Q: What is the target, and where does the binder sit?

A: It is a DUF2750 domain-containing protein from Chromatiaceae, possibly just one domain. A 92-residue minibinder sits across a strand and neighboring helices. Every structure and effect on binding here is computed, not measured.

Q: The target sequence is: MSAPLSASELSGVFSQPAPDRYTFFLTEATLQDKVWTLKGAGGFVTFSDEEGRDCFPFWPAPEFAEALANDDWSDCEAEPLALAVFMERWLTGMTRDGRLVAVFPAPDGSCIVMDPQTLLQDLEEERNQPD

The starting binder is: SASPAYREPTLDELLEMAREAMGEEGFKEIGKEILRLALEARERGDEELERRVRRIARKQGKYAFAMRHLVRIILQTEDPADLERVREVLRE

Predicted starting complex, target first:
Amino acid sequence: MSAPLSASELSGVFSQPAPDRYTFFLTEATLQDKVWTLKGAGGFVTFSDEEGRDCFPFWPAPEFAEALANDDWSDCEAEPLALAVFMERWLTGMTRDGRLVAVFPAPDGSCIVMDPQTLLQDLEEERNQPD
Amino acid sequence: SASPAYREPTLDELLEMAREAMGEEGFKEIGKEILRLALEARERGDEELERRVRRIARKQGKYAFAMRHLVRIILQTEDPADLERVREVLRE
């Protein structure tokens, strides 16, 4: 996405089911060569799911991340990660540390939570689309 | 109801997601054919067919999530029960 998203564009994408937003994330991350997370004074945002698993959230554009910067995350700002850094350092490190990725959370709380290795393989496949 | 967060959906969960997304006729006509090609690629060790079926699964639009992960299970699982479950689905 080269231009800022309108409010209706944000709402339209957020209203898609979580599996569709997952596919949107893969496409946009590989197209824009970056992903976005939230960062506050205490570091990068995480949350625990109802089973106690540590989840790190990521979005395909800053406007989506910013829409989630409310309540407990109201002091956070969108932080870009170059796709290569995300894939090579973050996903690899999170796999080693036993942490999960929350892909494109929506305001209603829905998202696909995934093993970082699975997301890494999906991003590798998406990036290598000529194959 | 929940839009549950999944940690690695199970084979049966992915099959249900594919049926819901594609409808029963779409699953029967398109979904099963993709699964059959994945199984063939695995059984023959056919790397070119493997690449093609992975690409086909990614291009399924709103059901690409379920299809790409079903294809991955078929191509990579070490559990023979997964393959037998897929064969059962293909016989239905």

Each step mutates the template, the best design so far. What do R54H+R55K replace, and how is the variant predicted to bind?

A: In helix 3, binder R54 forms a salt bridge with target E125, and R55 grazes target Q129 and D131. Predicted binding is weaker than the template's, with no reliable pose. Shorter, mostly neutral histidine probably cannot keep the bridge, though the mutations aren't separated.

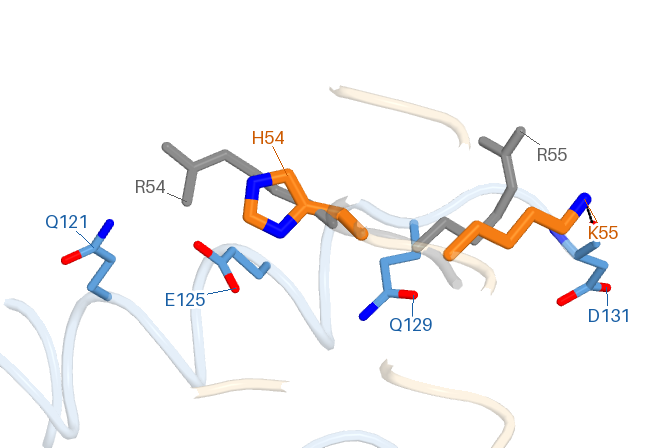
R54H+R55K near target E125, Q129 and D131, with old side chains gray, new ones orange and target residues blue. Throughout, dashed lines are the polar contacts of just the one model drawn; only those that persist from model to model count as bonds in the text.

Q: What's the predicted verdict on S3A+K62E+F65L+R72N?

A: Binder S3 has no steady contact, and K62 brushes target D20. In helix 4, F65 rests against target P19, Y22, I112 and M114, while R72 hydrogen-bonds to target Q121 and pairs with D122 and E125. The prediction is unfavorable: weaker binding and an uncertain pose. Losing both ring packing and salt bridges could explain it.

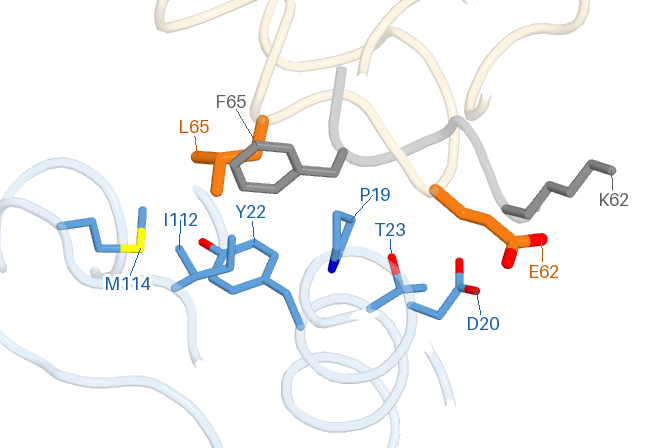
F65L and K62E near target P19, D20, Y22, I112 and M114.

Q: Does K62M+F65H make a weaker or stronger partner in the model?

A: These replace the binder's lysine near target D20 and its phenylalanine on the hydrophobic patch. The modelled partner is weaker, with no dependable placement. Histidine keeps a ring but may be too polar here; K62M could also contribute.

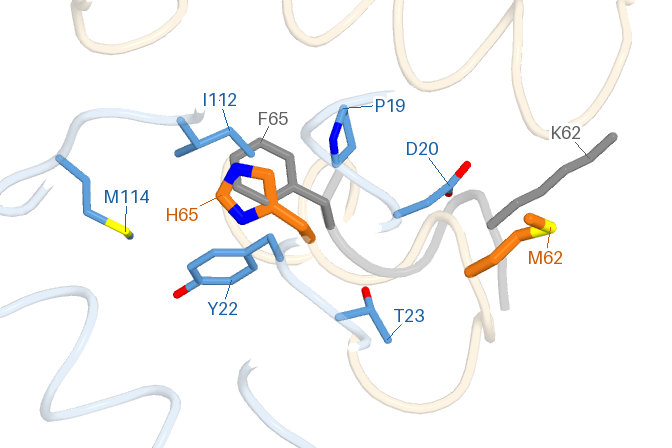
F65H+K62M beside target P19, D20, Y22, I112 and M114.

Q: Does R55M+A64Y leave predicted binding better or worse?

A: Binder R55 skims target Q129 and D131, and A64 in helix 4 skims target T23. Predicted binding is worse, and the pose is unresolved. Tyrosine may crowd the space beside F65, or the lost positive charge may matter.

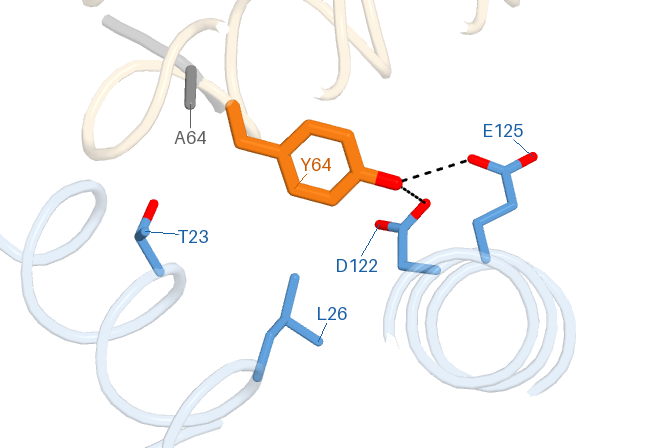
A64Y near target T23, L26, D122 and E125.

Q: Would P4L+Y6E be expected to mature affinity?

A: In the binder's strand, P4 grazes target C111, while Y6 lies against target I112 and pairs its backbone with V113. Yes, predicted affinity rises, and this becomes the template. Binder L4 meets target D108 and S110, and E6 makes backbone hydrogen bonds with both C111 and V113. Removing proline plausibly lets the strands pair further, though neither mutation is tested alone.

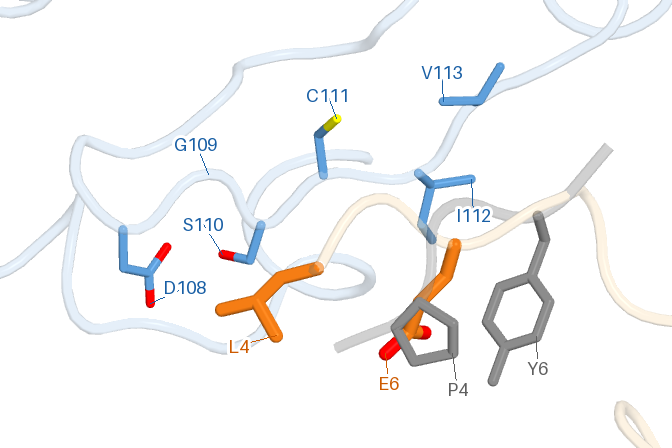
P4L+Y6E along target D108, S110, C111, I112 and V113.

Q: Does S3W improve predicted affinity?

A: Binder S3, in the loop before the strand, has no steady partner. No, predicted affinity drops sharply, and no trustworthy pose emerges. There are no contacts to explain why.

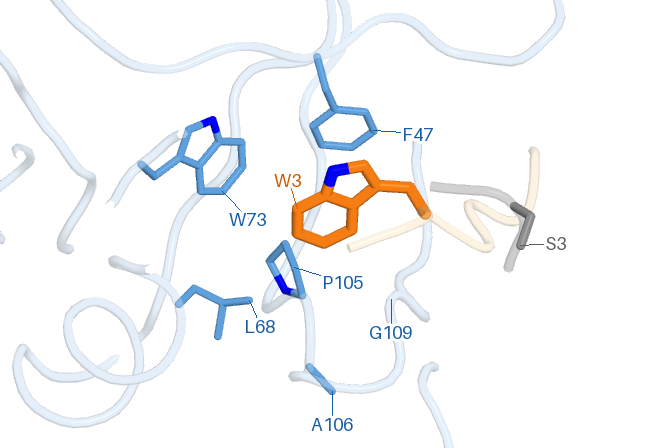
S3W near target F47, L68, W73 and P105.

Q: How does modelled binding of R58M+F65L compare with the template's?

A: Binder R58 in helix 3 leans on target Q129, and F65 covers the patch around target Y22. Modelled binding is far weaker, without a reliable pose. Leucine may underfill the patch, while methionine removes a charge near an acidic helix.

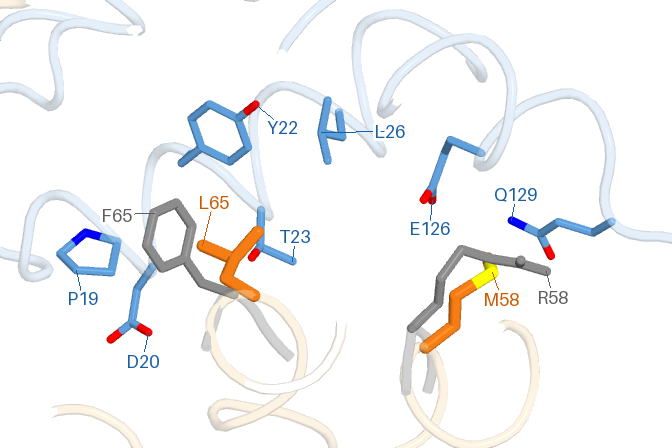
F65L+R58M, laid onto the earlier design's pose, near target P19, Y22, E126 and Q129.

Q: What's the computed verdict on A2L+E8W?

A: Binder A2 brushes target F47 and G109. Binder E8 pairs its backbone with target V113, contacts M114 and hydrogen-bonds to T118, despite lying near negative D115. The prediction is very unfavorable: much weaker binding and no settled pose. Tryptophan may be too bulky at the strand's end, though A2L could share the blame.

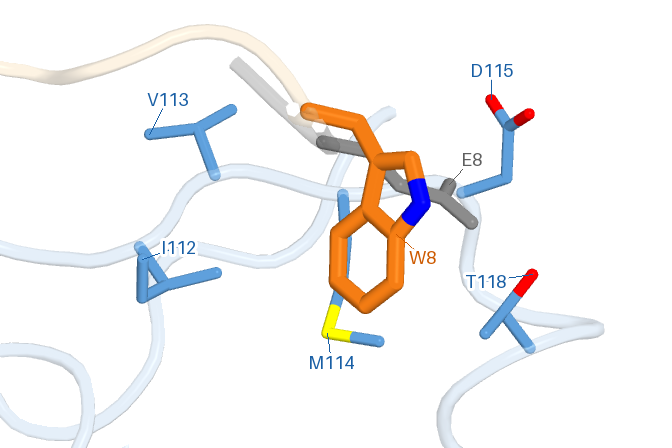
E8W beside target V113, M114, D115 and T118.

Q: Is I30R predicted to make a weaker or stronger partner?

A: Binder I30, in helix 2, has no lasting target contact. The partner appears stronger in the prediction, so I30R joins the template. R30 has no lasting contact either, leaving the gain unexplained. An effect on the binder's fold or overall charge is possible.

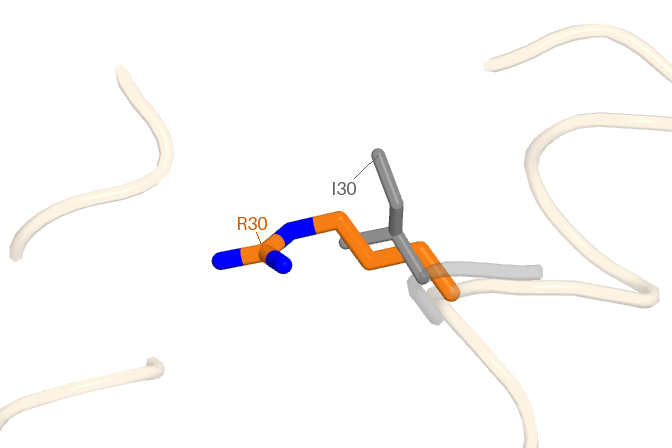
I30R, with no target residue close enough to draw.

Q: On this template, does S3W leave modelled binding better or worse?

A: Binder S3 still lacks a steady contact. Modelled binding is worse. W3 does settle against target F47, W73, P105 and G109, and binder L4 gains a backbone hydrogen bond to G109. But binder A2 leaves target F47, and L4 leaves target D108 and S110. The ring seems to cost its neighbors more than it earns.

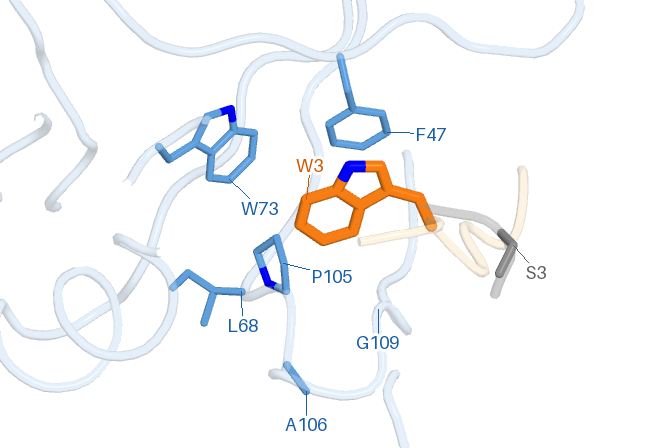
S3W among target F47, W73, P105 and G109.

Q: Would S3W+L39I count as affinity-maturing in the model?

A: Neither binder S3 nor L39, in helix 2, steadily touches the target. No, predicted affinity erodes. W3 takes the same pocket, and binder A2 and L4 again lose packing. I39 stays out of contact, and a new hydrogen bond from binder R58 to target Q129 apparently doesn't compensate.

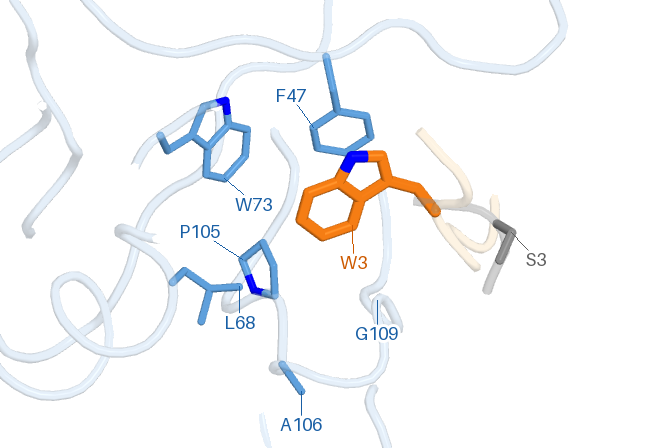
S3W against target F47, W73, P105 and G109.

Q: Does K62R improve computed affinity?

A: Binder K62, in a loop, only grazes target D20. No, computed affinity is about steady, and the template stays. Arginine keeps the same charge and marginal contact, which probably explains it.

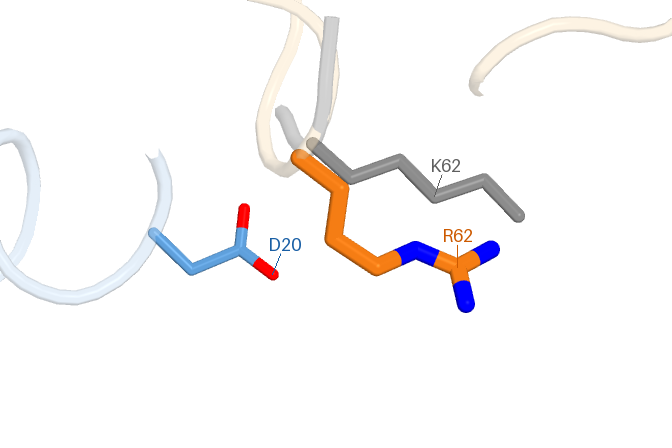
K62R near target D20.

Q: How is A2K+S3W predicted to bind relative to the template?

A: Binder A2 rests on target F47, and S3 has no steady partner. It is predicted to bind more tightly and becomes the template. K2 forms a salt bridge with target D71, while W3 nestles against target F47, L68, W73, P105 and G109. Binder L4 trades packing on target D108 for a backbone bond to G109. Since S3W alone loses on the same template, A2K makes the difference, perhaps by giving the displaced position 2 a new anchor.

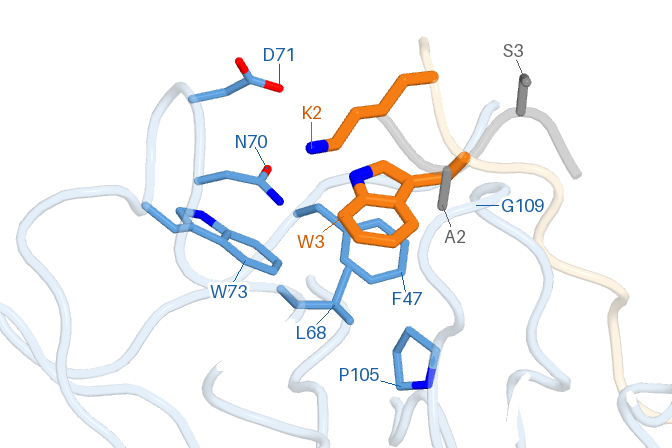
A2K+S3W with target F47, L68, D71, W73 and P105.

Q: What's the modelled verdict on T10D+R51E+K59R+K62R?

A: Binder T10, in a loop, and R51, in helix 3, have no steady contacts. K59 pairs with target D131, and K62 brushes target D20. The prediction is favorable: stronger binding, so all four enter the template. R59 hydrogen-bonds to the backbone of target D131, E51 skims target Q129, D10 stays out of contact and R62 still brushes D20. K62R alone is neutral, which points to the others, but the contacts don't single one out.

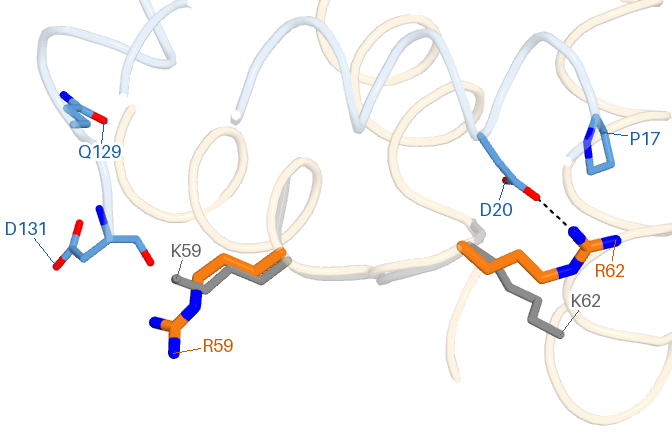
K59R and K62R near target D20, Q129 and D131.

Q: Is R55Y+R58E a weaker or stronger partner by prediction?

A: Binder R55 grazes target Q129, while R58 lies against it and hydrogen-bonds to it. The predicted partner is much weaker. Y55 reaches target P130, but E58 sits near target E125 and E126, and binder R68 loses its bridge to target D122. Charge repulsion is the likeliest cause.

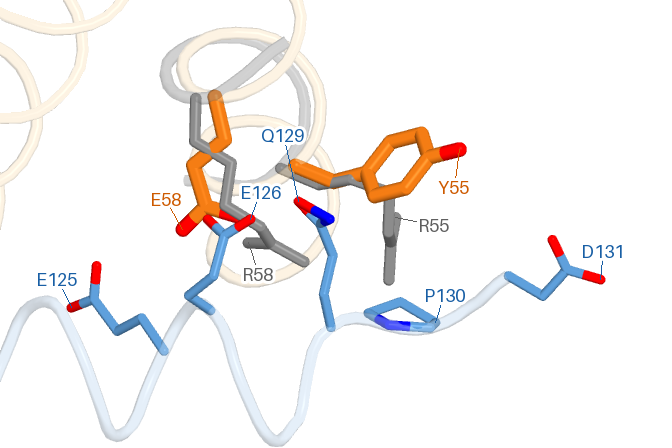
R55Y+R58E near target E125, E126, Q129 and P130.

Q: Does R68Q leave computed binding better or worse?

A: Binder R68, in helix 4, forms salt bridges with target D122 and E126. Computed binding is far worse. Q68 keeps only a hydrogen bond to D122, and binder H69 slips off target Y22, although binder R58 picks up E126. This lone mutation suggests that neutral hydrogen bonding cannot replace the charge here.

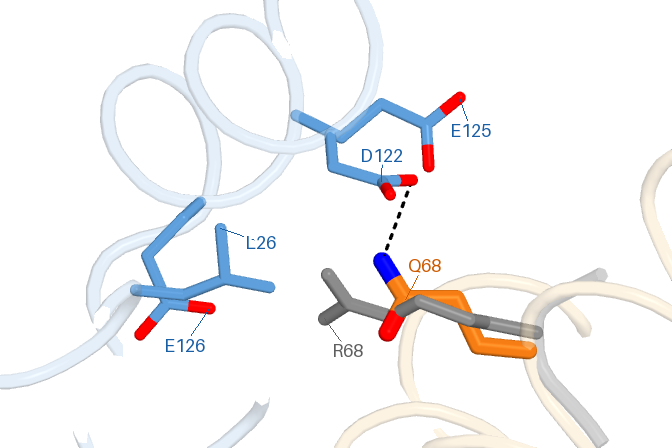
R68Q beside target D122, E125 and E126.

Q: Would W3L+R54K+R68F+H69R be predicted to mature affinity?

A: Binder W3 fills the pocket by target F47, R54 pairs with target E125, and R68 with D122 and E126. Binder H69 touches target Y22 and hydrogen-bonds to D122. No, predicted affinity erodes severely, with no credible pose. Several anchors change together, though losing the charge at 68 fits the R68Q result.

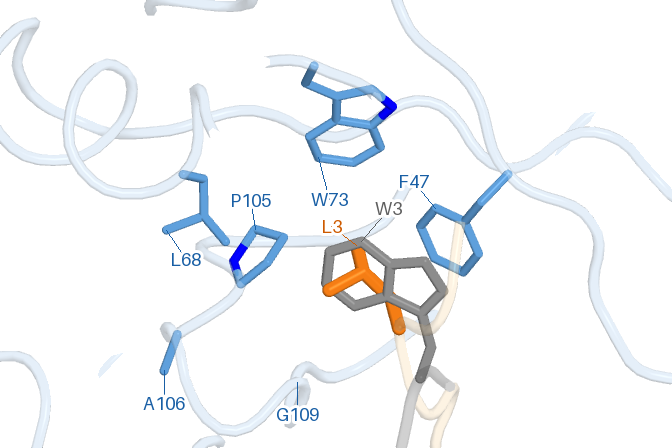
W3L near target F47, L68, W73 and P105.

Q: Does W3I+E6V+R55N+R72S improve modelled affinity?

A: Binder W3 occupies its pocket, E6 pairs with the target strand, R55 grazes target Q129, and R72 bridges to target D122 and E125. No, modelled affinity falls steeply. I3 misses target L68 and P105, S72 only hydrogen-bonds to target Q121, and binder K2 loses target D71. V6 keeps the backbone pairing and touches target I112, and N55 rests on Q129. These and other new contacts apparently cannot offset the emptier pocket and lost bridges.

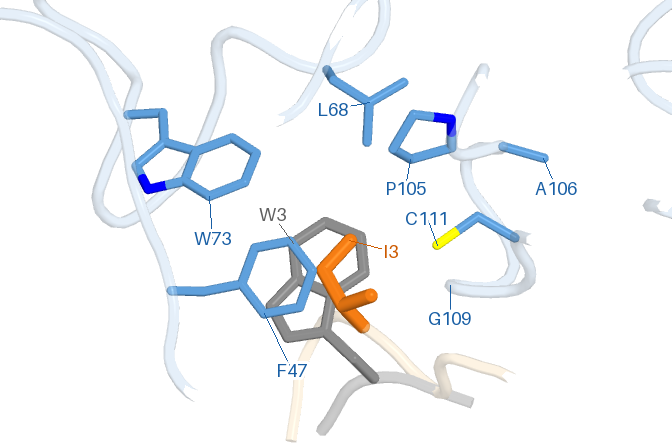
W3I near target F47, L68, W73, P105 and G109.

Q: How does predicted binding of W3F+R62V compare with the template's?

A: Binder W3 sits among target F47, L68, W73, P105 and G109, and R62 skims target D20. Predicted binding is far weaker. F3 and V62 touch the same residues as before, but binder K2 loses its bridge to target D71. The smaller ring may seat the loop differently, though the lost charge at 62 could also matter.

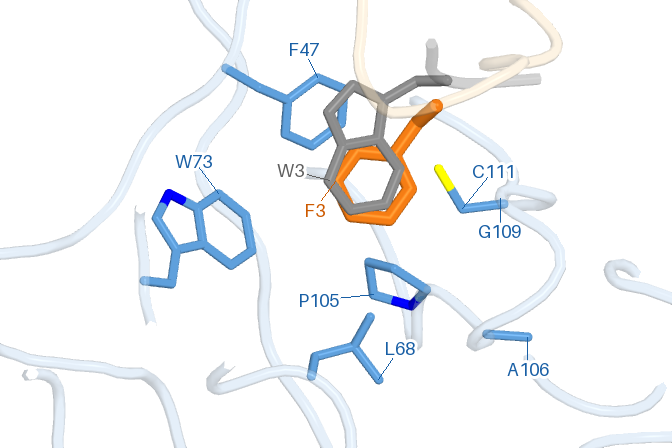
W3F among target F47, L68, W73, P105 and G109.

Q: Which design comes out best overall?

A: The template from step 14, carrying A2K+S3W+P4L+Y6E+T10D+I30R+R51E+K59R+K62R. It is predicted to bind far better than the start, with a confidently modelled interface.

Its sequence is: SKWLAEREPDLDELLEMAREAMGEEGFKERGKEILRLALEARERGDEELEERVRRIARRQGRYAFAMRHLVRIILQTEDPADLERVREVLRE

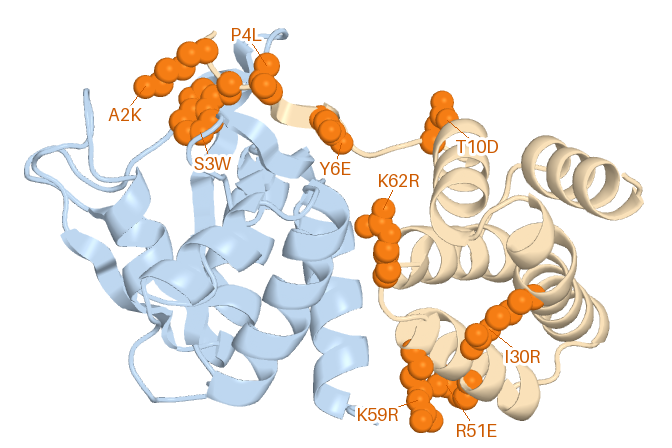
The final complex, with the target pale blue, the binder pale orange and side chains that differ from the start as orange spheres.

Q: What does this target want from a binder?

A: The predictions favor backbone pairing from binder positions 4, 6 and 8 to target G109, C111 and V113, with E8 also hydrogen-bonding to target T118. Ahead of that strand, they favor tryptophan at 3 in the target's F47 and W73 pocket, together with lysine at 2 reaching target D71.

They also favor phenylalanine at binder position 65 on target P19, Y22, I112 and M114, although its replacements all come with other mutations. Target D122, E125 and E126 suit arginines at binder positions 54, 68 and 72, with the clearest evidence for 68. Binder H69 and R58 add hydrogen bonds to target D122 and Q129.

The predictions argue against removing positive charge or adding negative charge beside that acidic helix, and against W3 without K2. Less certainly, they disfavor smaller side chains at binder positions 3 and 65 and bulky rings at 8 and 64.